The target is a DksA C4-type domain-containing protein from Gammaproteobacteria.

Target sequence: MMSQMRENLLDAIGTTYQQLSSAMERGEAVHARSALSKIKLLKEKLVSAREEEKNRYLHASNSEQSCLLCKDEDDHSVVVQAWNSCEGCEVTRFRSMEAAKQALQSGGYVSMSMI

Starting nanobody, numbered sequentially along its chain: QVQLQESGGGLVQAGGSLRLSCAASERGFRILVMGWFRQGPGKEREFAAAIIWDDGDTYYADSVKGRFTISRDNDKNTVYLQMNSLKPDDTAVYYCAALARPRGSSGSGRDTKVYWGQGTQVTVSS

Backbone model:
Amino acid sequence: MMSQMRENLLDAIGTTYQQLSSAMERGEAVHARSALSKIKLLKEKLVSAREEEKNRYLHASNSEQSCLLCKDEDDHSVVVQAWNSCEGCEVTRFRSMEAAKQALQSGGYVSMSMI
Amino acid sequence: QVQLQESGGGLVQAGGSLRLSCAASERGFRILVMGWFRQGPGKEREFAAAIIWDDGDTYYADSVKGRFTISRDNDKNTVYLQMNSLKPDDTAVYYCAALARPRGSSGSGRDTKVYWGQGTQVTVSS
């Protein structure tokens, strides 16, 4: 899902660049400026999607198991949302990011940012 | 009112390199995008490369990707096109283009225009 979203965003950016260049060639400045604004918006969405990938983990031996780490801004605890195709979503809370990461590594998970 | 002056065109052997420059005289204008288009003999004008002025991000046509590099000098309002590994099919008149708006405008799209240079000839001999 995250990999497909990033690919879709990259494709949309490429298409919008083609729209920008075509509008410039035709002298259609309003369309060119609209395409430029859309490119900037899509790039912002791409950055946000990449930040979410830093917090996603995959199980090394079962690709249908994944986790997302989220830091609770109110109490600084870390919430791990774990997905399993057979059991659905489980939520576990840890006192720190370090504790959550150690538990995930011990459970056979690896960060998507290292893949 | 943006005037674009291309330079750097000429004759080069296949496999060679050439660098084009385009200086923008921005008398009261803000550049949003600058780019290069080209028109070969008997062909329609086509896009080659562009750079977004405020963040420096670049975009290339597939036919030149990996061989051409667009860059900018913000202080001189100048864009460059470094063309490497040139092929006879790269023979064309190369036009600089700019998307620009007047400084101090409300940001309305109606003020924004596309400006073109006069073109510079690039000829690649086999």

All structures and changes in binding described here are computed, not measured.

## Step 1: W53S and R101A

The first edits are W53S and R101A, and predicted binding improves. The binder's Arg101, in CDR3, sits near the target's Arg33, so alanine probably relieves repulsion between positive charges. Position 53 in CDR2 makes no stable contact either way, though its contribution cannot be excluded. Both edits enter the parent sequence.

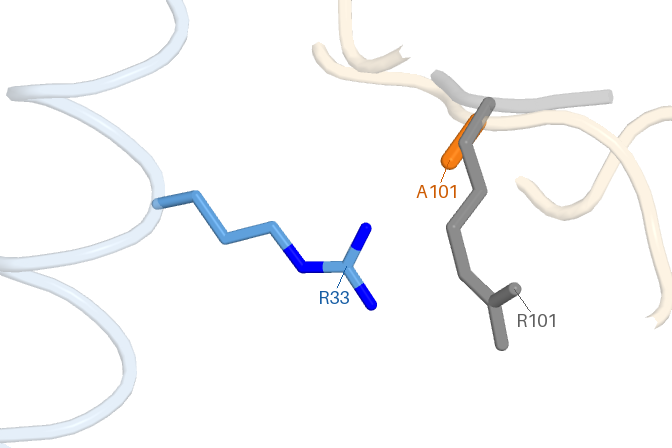
R101A beside target Arg33, with the old side chain gray, the new one orange and the target blue. These views use one predicted model apiece and draw its polar contacts as dashes; some don't hold up in repeat predictions, and the text doesn't count them.

## Step 2: L99Y and G109R

After L99Y and G109R, the binder is expected to lose much of its affinity, and no reliable pose emerges. In CDR3, Leu99 rests against target Met24, Ala29 and Ala32, a nonpolar patch that may not accommodate tyrosine. Arginine at 109 could also bring positive charge back near target Arg33.

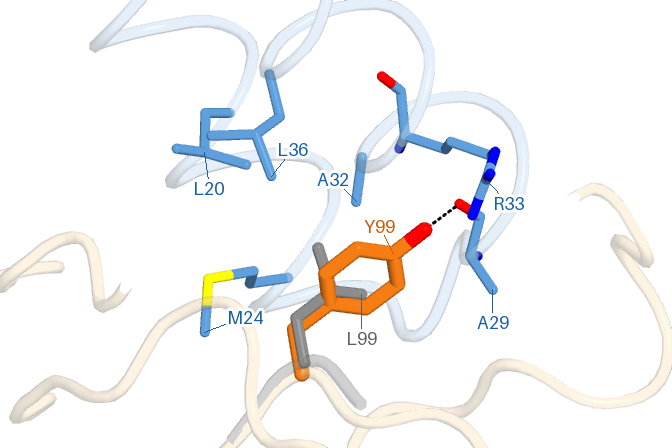
L99Y among target Met24, Ala29 and Ala32.

## Step 3: Y59I and L99R

Compared with the parent sequence, the binder carrying Y59I and L99R shows a large predicted loss of affinity. Its placement is uncertain, so only the old contacts offer clues. Arginine would put charge into Leu99's nonpolar site, while isoleucine removes the CDR2 ring lying against target Tyr17 and Gln18.

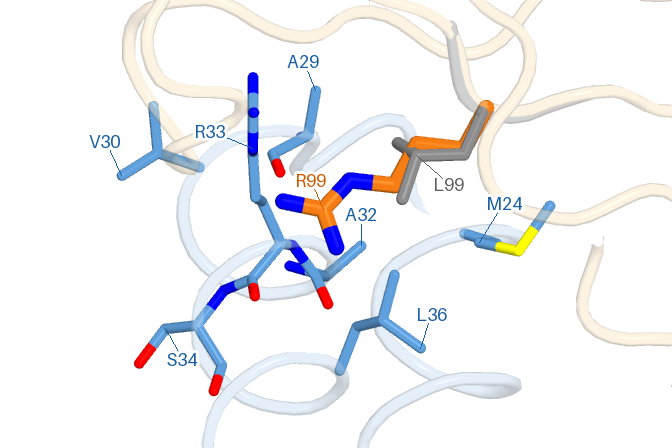
L99R overlaid on the parent's pose, near target Met24, Ala29 and Ala32.

## Step 4: Y59F and G107E

Against the target, Y59F and G107E make for a better predicted binder. Without its hydroxyl, the ring at 59 keeps target Tyr17 and trades Gln18 for Leu20, plausibly a better hydrophobic match. Position 107 in CDR3 only grazes target Arg33 before and after, although glutamate offers a complementary charge. Either edit could be responsible, and both are carried forward.

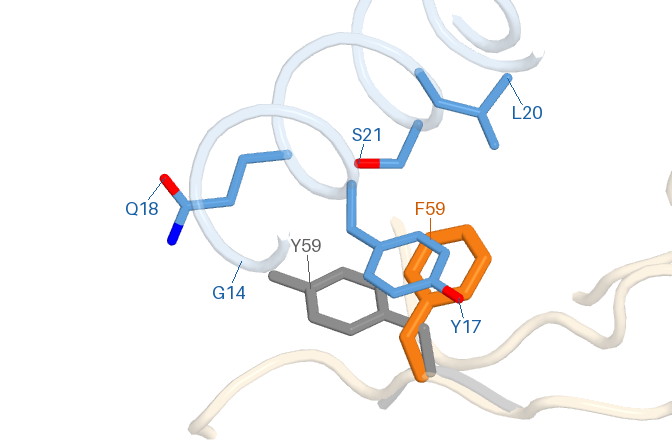
Y59F beside target Tyr17, Gln18 and Leu20.

## Step 5: L32M and A98I

Within the binder, L32M and A98I sharply decrease modelled affinity, leaving no dependable pose. Leu32 in CDR1 normally meets target Arg33 and Leu36, while Ala98 in CDR3 just reaches target Met24. Reshaping the first contact or crowding the second could explain the loss.

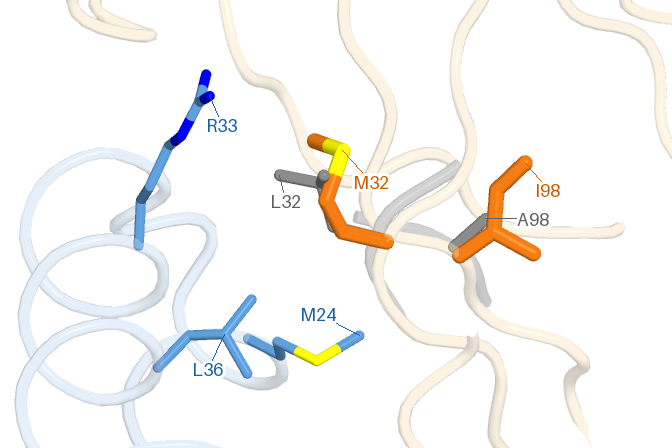
L32M and A98I overlaid on the parent's pose, with target Met24, Arg33 and Leu36.

## Step 6: V33I, I52T, F59Y and S105G

Consider V33I, I52T, F59Y and S105G, which together greatly worsen predicted binding. The variant cannot be placed with confidence. In the parent sequence, Val33, Ile52 and Phe59 collectively cover target Tyr17, Leu20, Met24 and Leu36, a surface that may resist added bulk and hydroxyls. Glycine at 105 might also loosen CDR3.

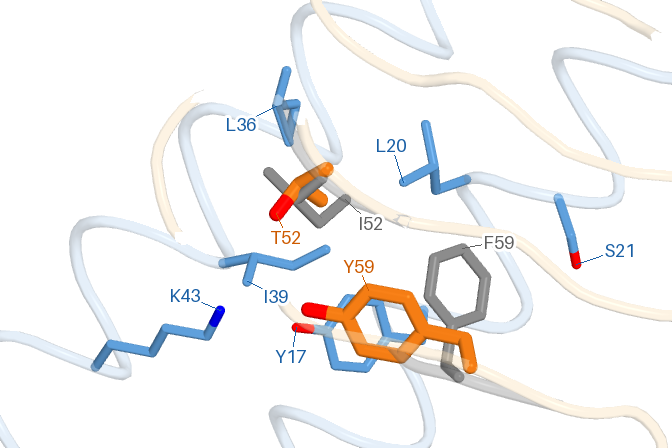
F59Y and I52T overlaid on the parent's pose, near target Tyr17, Leu20 and Leu36.

## Step 7: D55K and A97I

Next come D55K and A97I, and computed binding worsens. The binder's Asp55, in CDR2, forms a salt bridge with target Lys43, which lysine cannot keep. The binder gains packing on target Met24 through Ile97 but loses it through Phe37, and its Ile52 and Asp57 both let go of target Tyr17. Charge reversal is a plausible cause, though not tested alone.

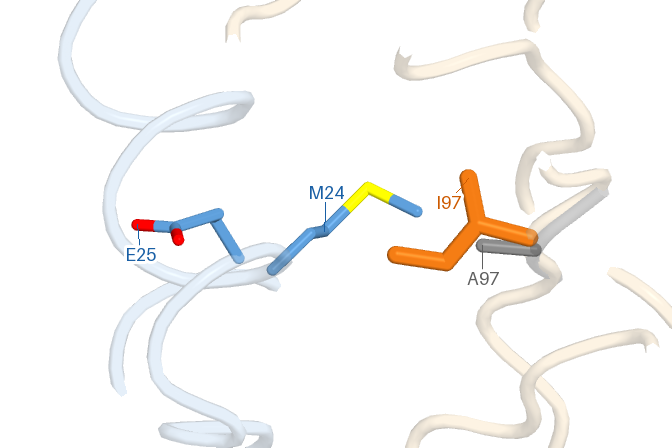
A97I beside target Met24 and Glu25.

## Step 8: F59Y, S106A, T112L and V114L

After F59Y, S106A, T112L and V114L, predicted affinity falls far below that of the parent sequence. In CDR3, Leu112 lacks threonine's hydrogen bond to target Arg33, and Leu114 gives up target Ala29. The binder's Arg45 also loses its salt bridge to target Glu25, and its Leu99 leaves target Met24. The larger leucines may be displacing the loop.

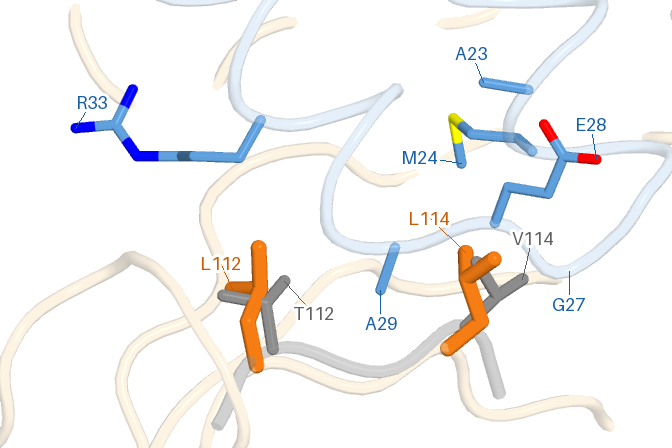
V114L and T112L against target Met24, Gly27, Ala29 and Arg33.

## Step 9: A98V and L99T

Relative to the parent sequence, the binder with A98V and L99T shows a steep drop in expected affinity and has no trustworthy pose. Shorter, more polar threonine probably covers target Met24, Ala29 and Ala32 less well than leucine, though valine's added bulk at 98 may also matter.

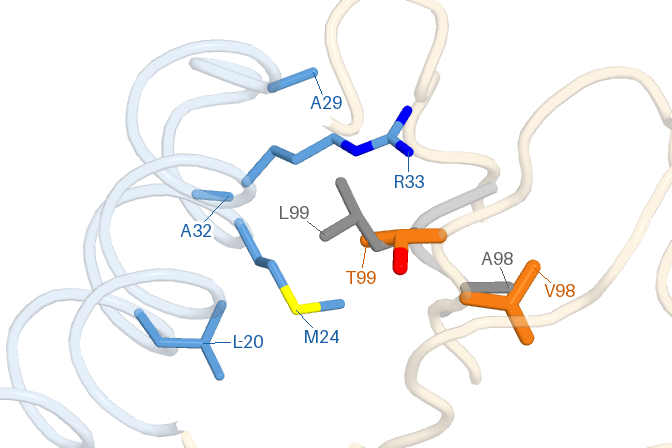
L99T and A98V overlaid on the parent's pose, by target Met24, Ala29 and Ala32.

## Step 10: L32I, V33A, A97L and G109A

Together, L32I, V33A, A97L and G109A make for a far worse binder in the prediction. In CDR1, Ile32 loses target Leu36, and Ala33 loses both Met24 and Leu36. New contacts, from binder Leu97 to target Met24 and from binder Ala109 and Glu107 to target Arg33, apparently cannot replace that hydrophobic packing.

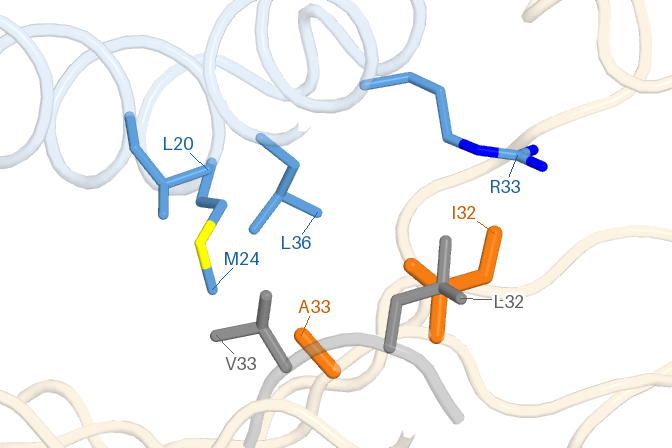
L32I and V33A with target Met24, Arg33 and Leu36.

## Step 11: D57L and S105A

The D57L and S105A edits greatly decrease the binder's computed affinity. Asp57 in CDR2 hydrogen-bonds to target Tyr17 and pairs with target Lys43, whereas leucine merely leans on the lysine. Binder Ser105 has only a glancing contact with target Arg33 to lose, so D57L is the likelier cause.

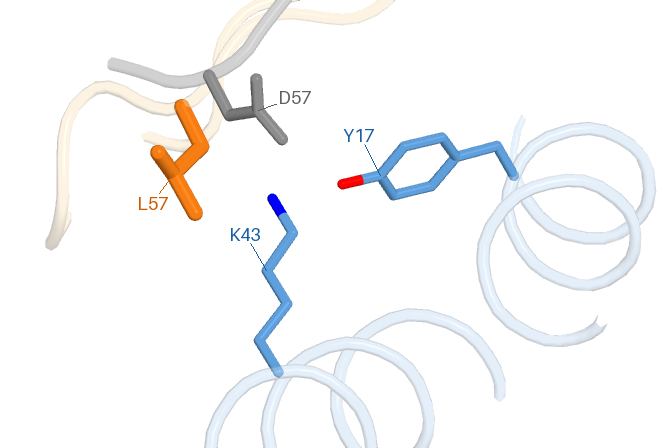
D57L beside target Tyr17 and Lys43.

## Step 12: D55E, F59L, S106A and R110N

Take D55E, F59L, S106A and R110N, which are predicted to weaken binding severely. Glutamate at 55 keeps the charge but loses the bridge to target Lys43, suggesting that length matters. Leucine at 59 retains target Tyr17 but not Leu20, while positions 106 and 110 remain marginal. Elsewhere the binder gains a salt bridge to Arg33 and loses one to Glu25.

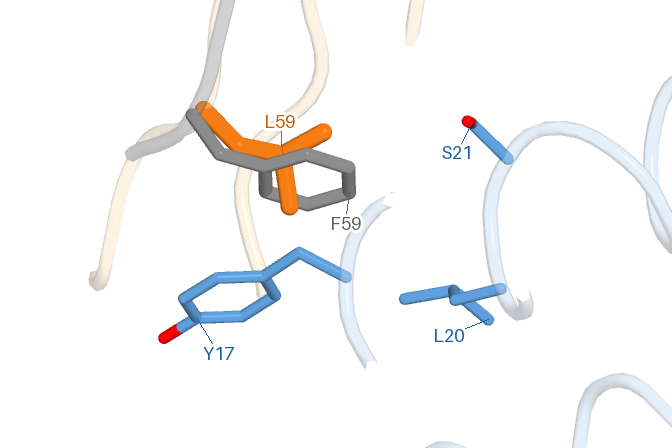
F59L near target Tyr17, Leu20 and Ser21.

## Step 13: L32F and F59Y

Here the edits are L32F and F59Y, and modelled binding becomes much worse, with no credible pose. Phenylalanine may be too bulky for leucine's place against target Arg33 and Leu36. Tyrosine at 59 allows a defined pose in the starting design, which casts more suspicion on L32F.

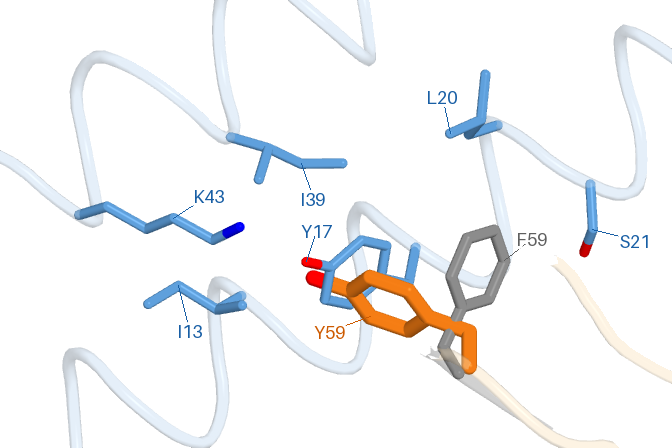
F59Y overlaid on the parent's pose, near target Tyr17 and Leu20.

## Step 14: G56D, R110N, T112V and K113S

After G56D, R110N, T112V and K113S, the binder shows a predicted gain in affinity over the parent sequence. Its Val112 gives up a hydrogen bond but stays against target Ala29 and Arg33, and joins binder Asn110 on target Val30. The backbone at binder positions 106 and 107 now hydrogen-bonds to Arg33.

Binder Asp56 and Ser113 make little or no contact, but a more negative net charge may suit this site's basic residues. No single edit can be credited, and R110N also appears in step 12's loss. All four are carried forward.

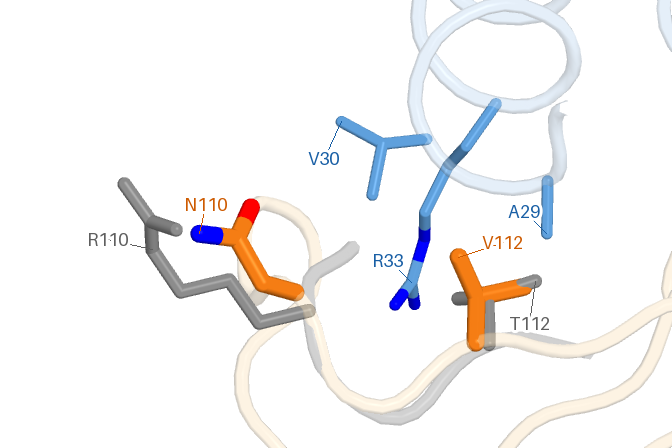
T112V and R110N with target Ala29, Val30 and Arg33.

## Step 15: V33G and F59L

Compared with the new parent sequence, V33G and F59L bring a large loss of predicted affinity. Glycine at 33 abandons target Met24 and Leu36, as alanine does in step 10, and leucine at 59 trades target Leu20 for Ile39. The framework also loses contacts with target Glu25, suggesting that the whole binder shifts.

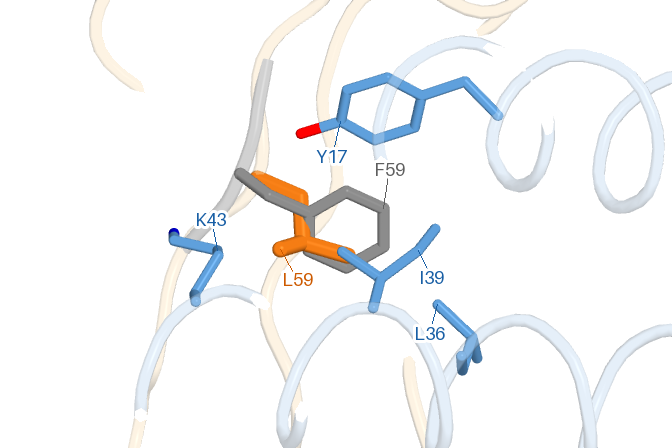
F59L with the parent overlaid on the variant's pose, near target Tyr17 and Ile39.

## Step 16: L32I and A97K

Against the target, L32I and A97K make for a much poorer predicted binder. Its Ile32 no longer rests on target Arg33. Its Lys97 reaches target Met24 and bonds to the backbone of Glu25, but binder Arg45 loses its own bond there and binder Leu99 leaves Met24. The lysine seems to displace contacts as it adds them. Neither edit is kept.

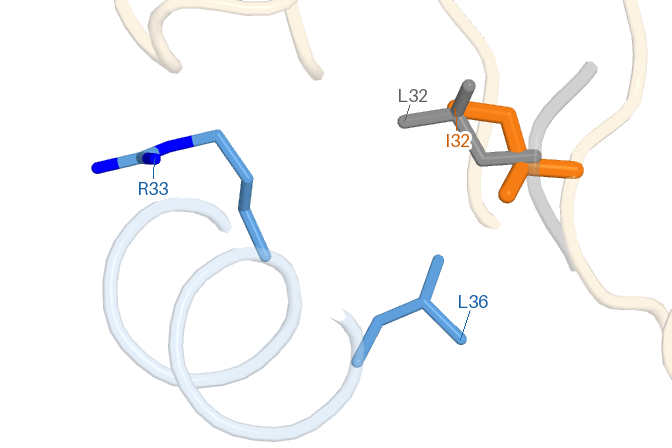
L32I beside target Arg33 and Leu36.

## What this target wants

The best design comes from step 14 and carries W53S, G56D, Y59F, R101A, G107E, R110N, T112V and K113S. It is predicted to bind far better than the start, with a confidently modelled interface.

Final sequence: QVQLQESGGGLVQAGGSLRLSCAASERGFRILVMGWFRQGPGKEREFAAAIISDDDDTFYADSVKGRFTISRDNDKNTVYLQMNSLKPDDTAVYYCAALAAPRGSSESGNDVSVYWGQGTQVTVSS

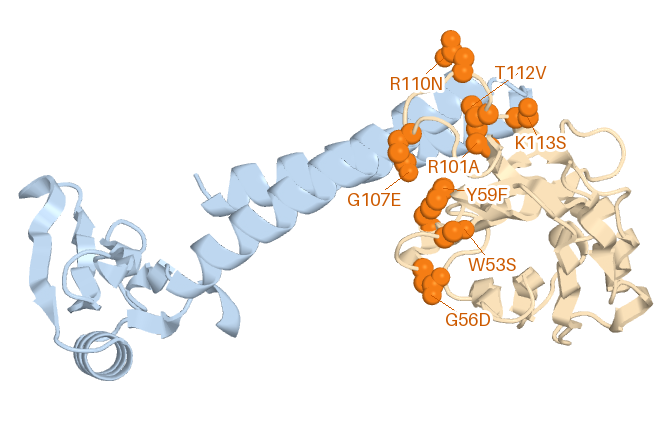
The final complex, with the target pale blue, the binder pale orange and side chains that differ from the start as orange spheres.

The predictions favor closely fitted hydrophobic side chains against the target's helices: binder Leu32 on Arg33, Val33 and Ile52 around Leu36, Phe59 on Tyr17 and Leu20, and Leu99, Val112 and Val114 across the Met24 to Ala32 patch. They also favor complementary charges, with binder Asp55 and Asp57 at target Lys43, binder Asp111 at target Arg33, and framework Arg45 at target Glu25.

They argue against positive charge near target Arg33 or Lys43. In the binder, they disfavor replacing Leu32, Leu99, Asp55 or Asp57, resizing Val33, and enlarging Ala97 or Ala98. Because every step combines edits, these preferences for individual positions remain inferences.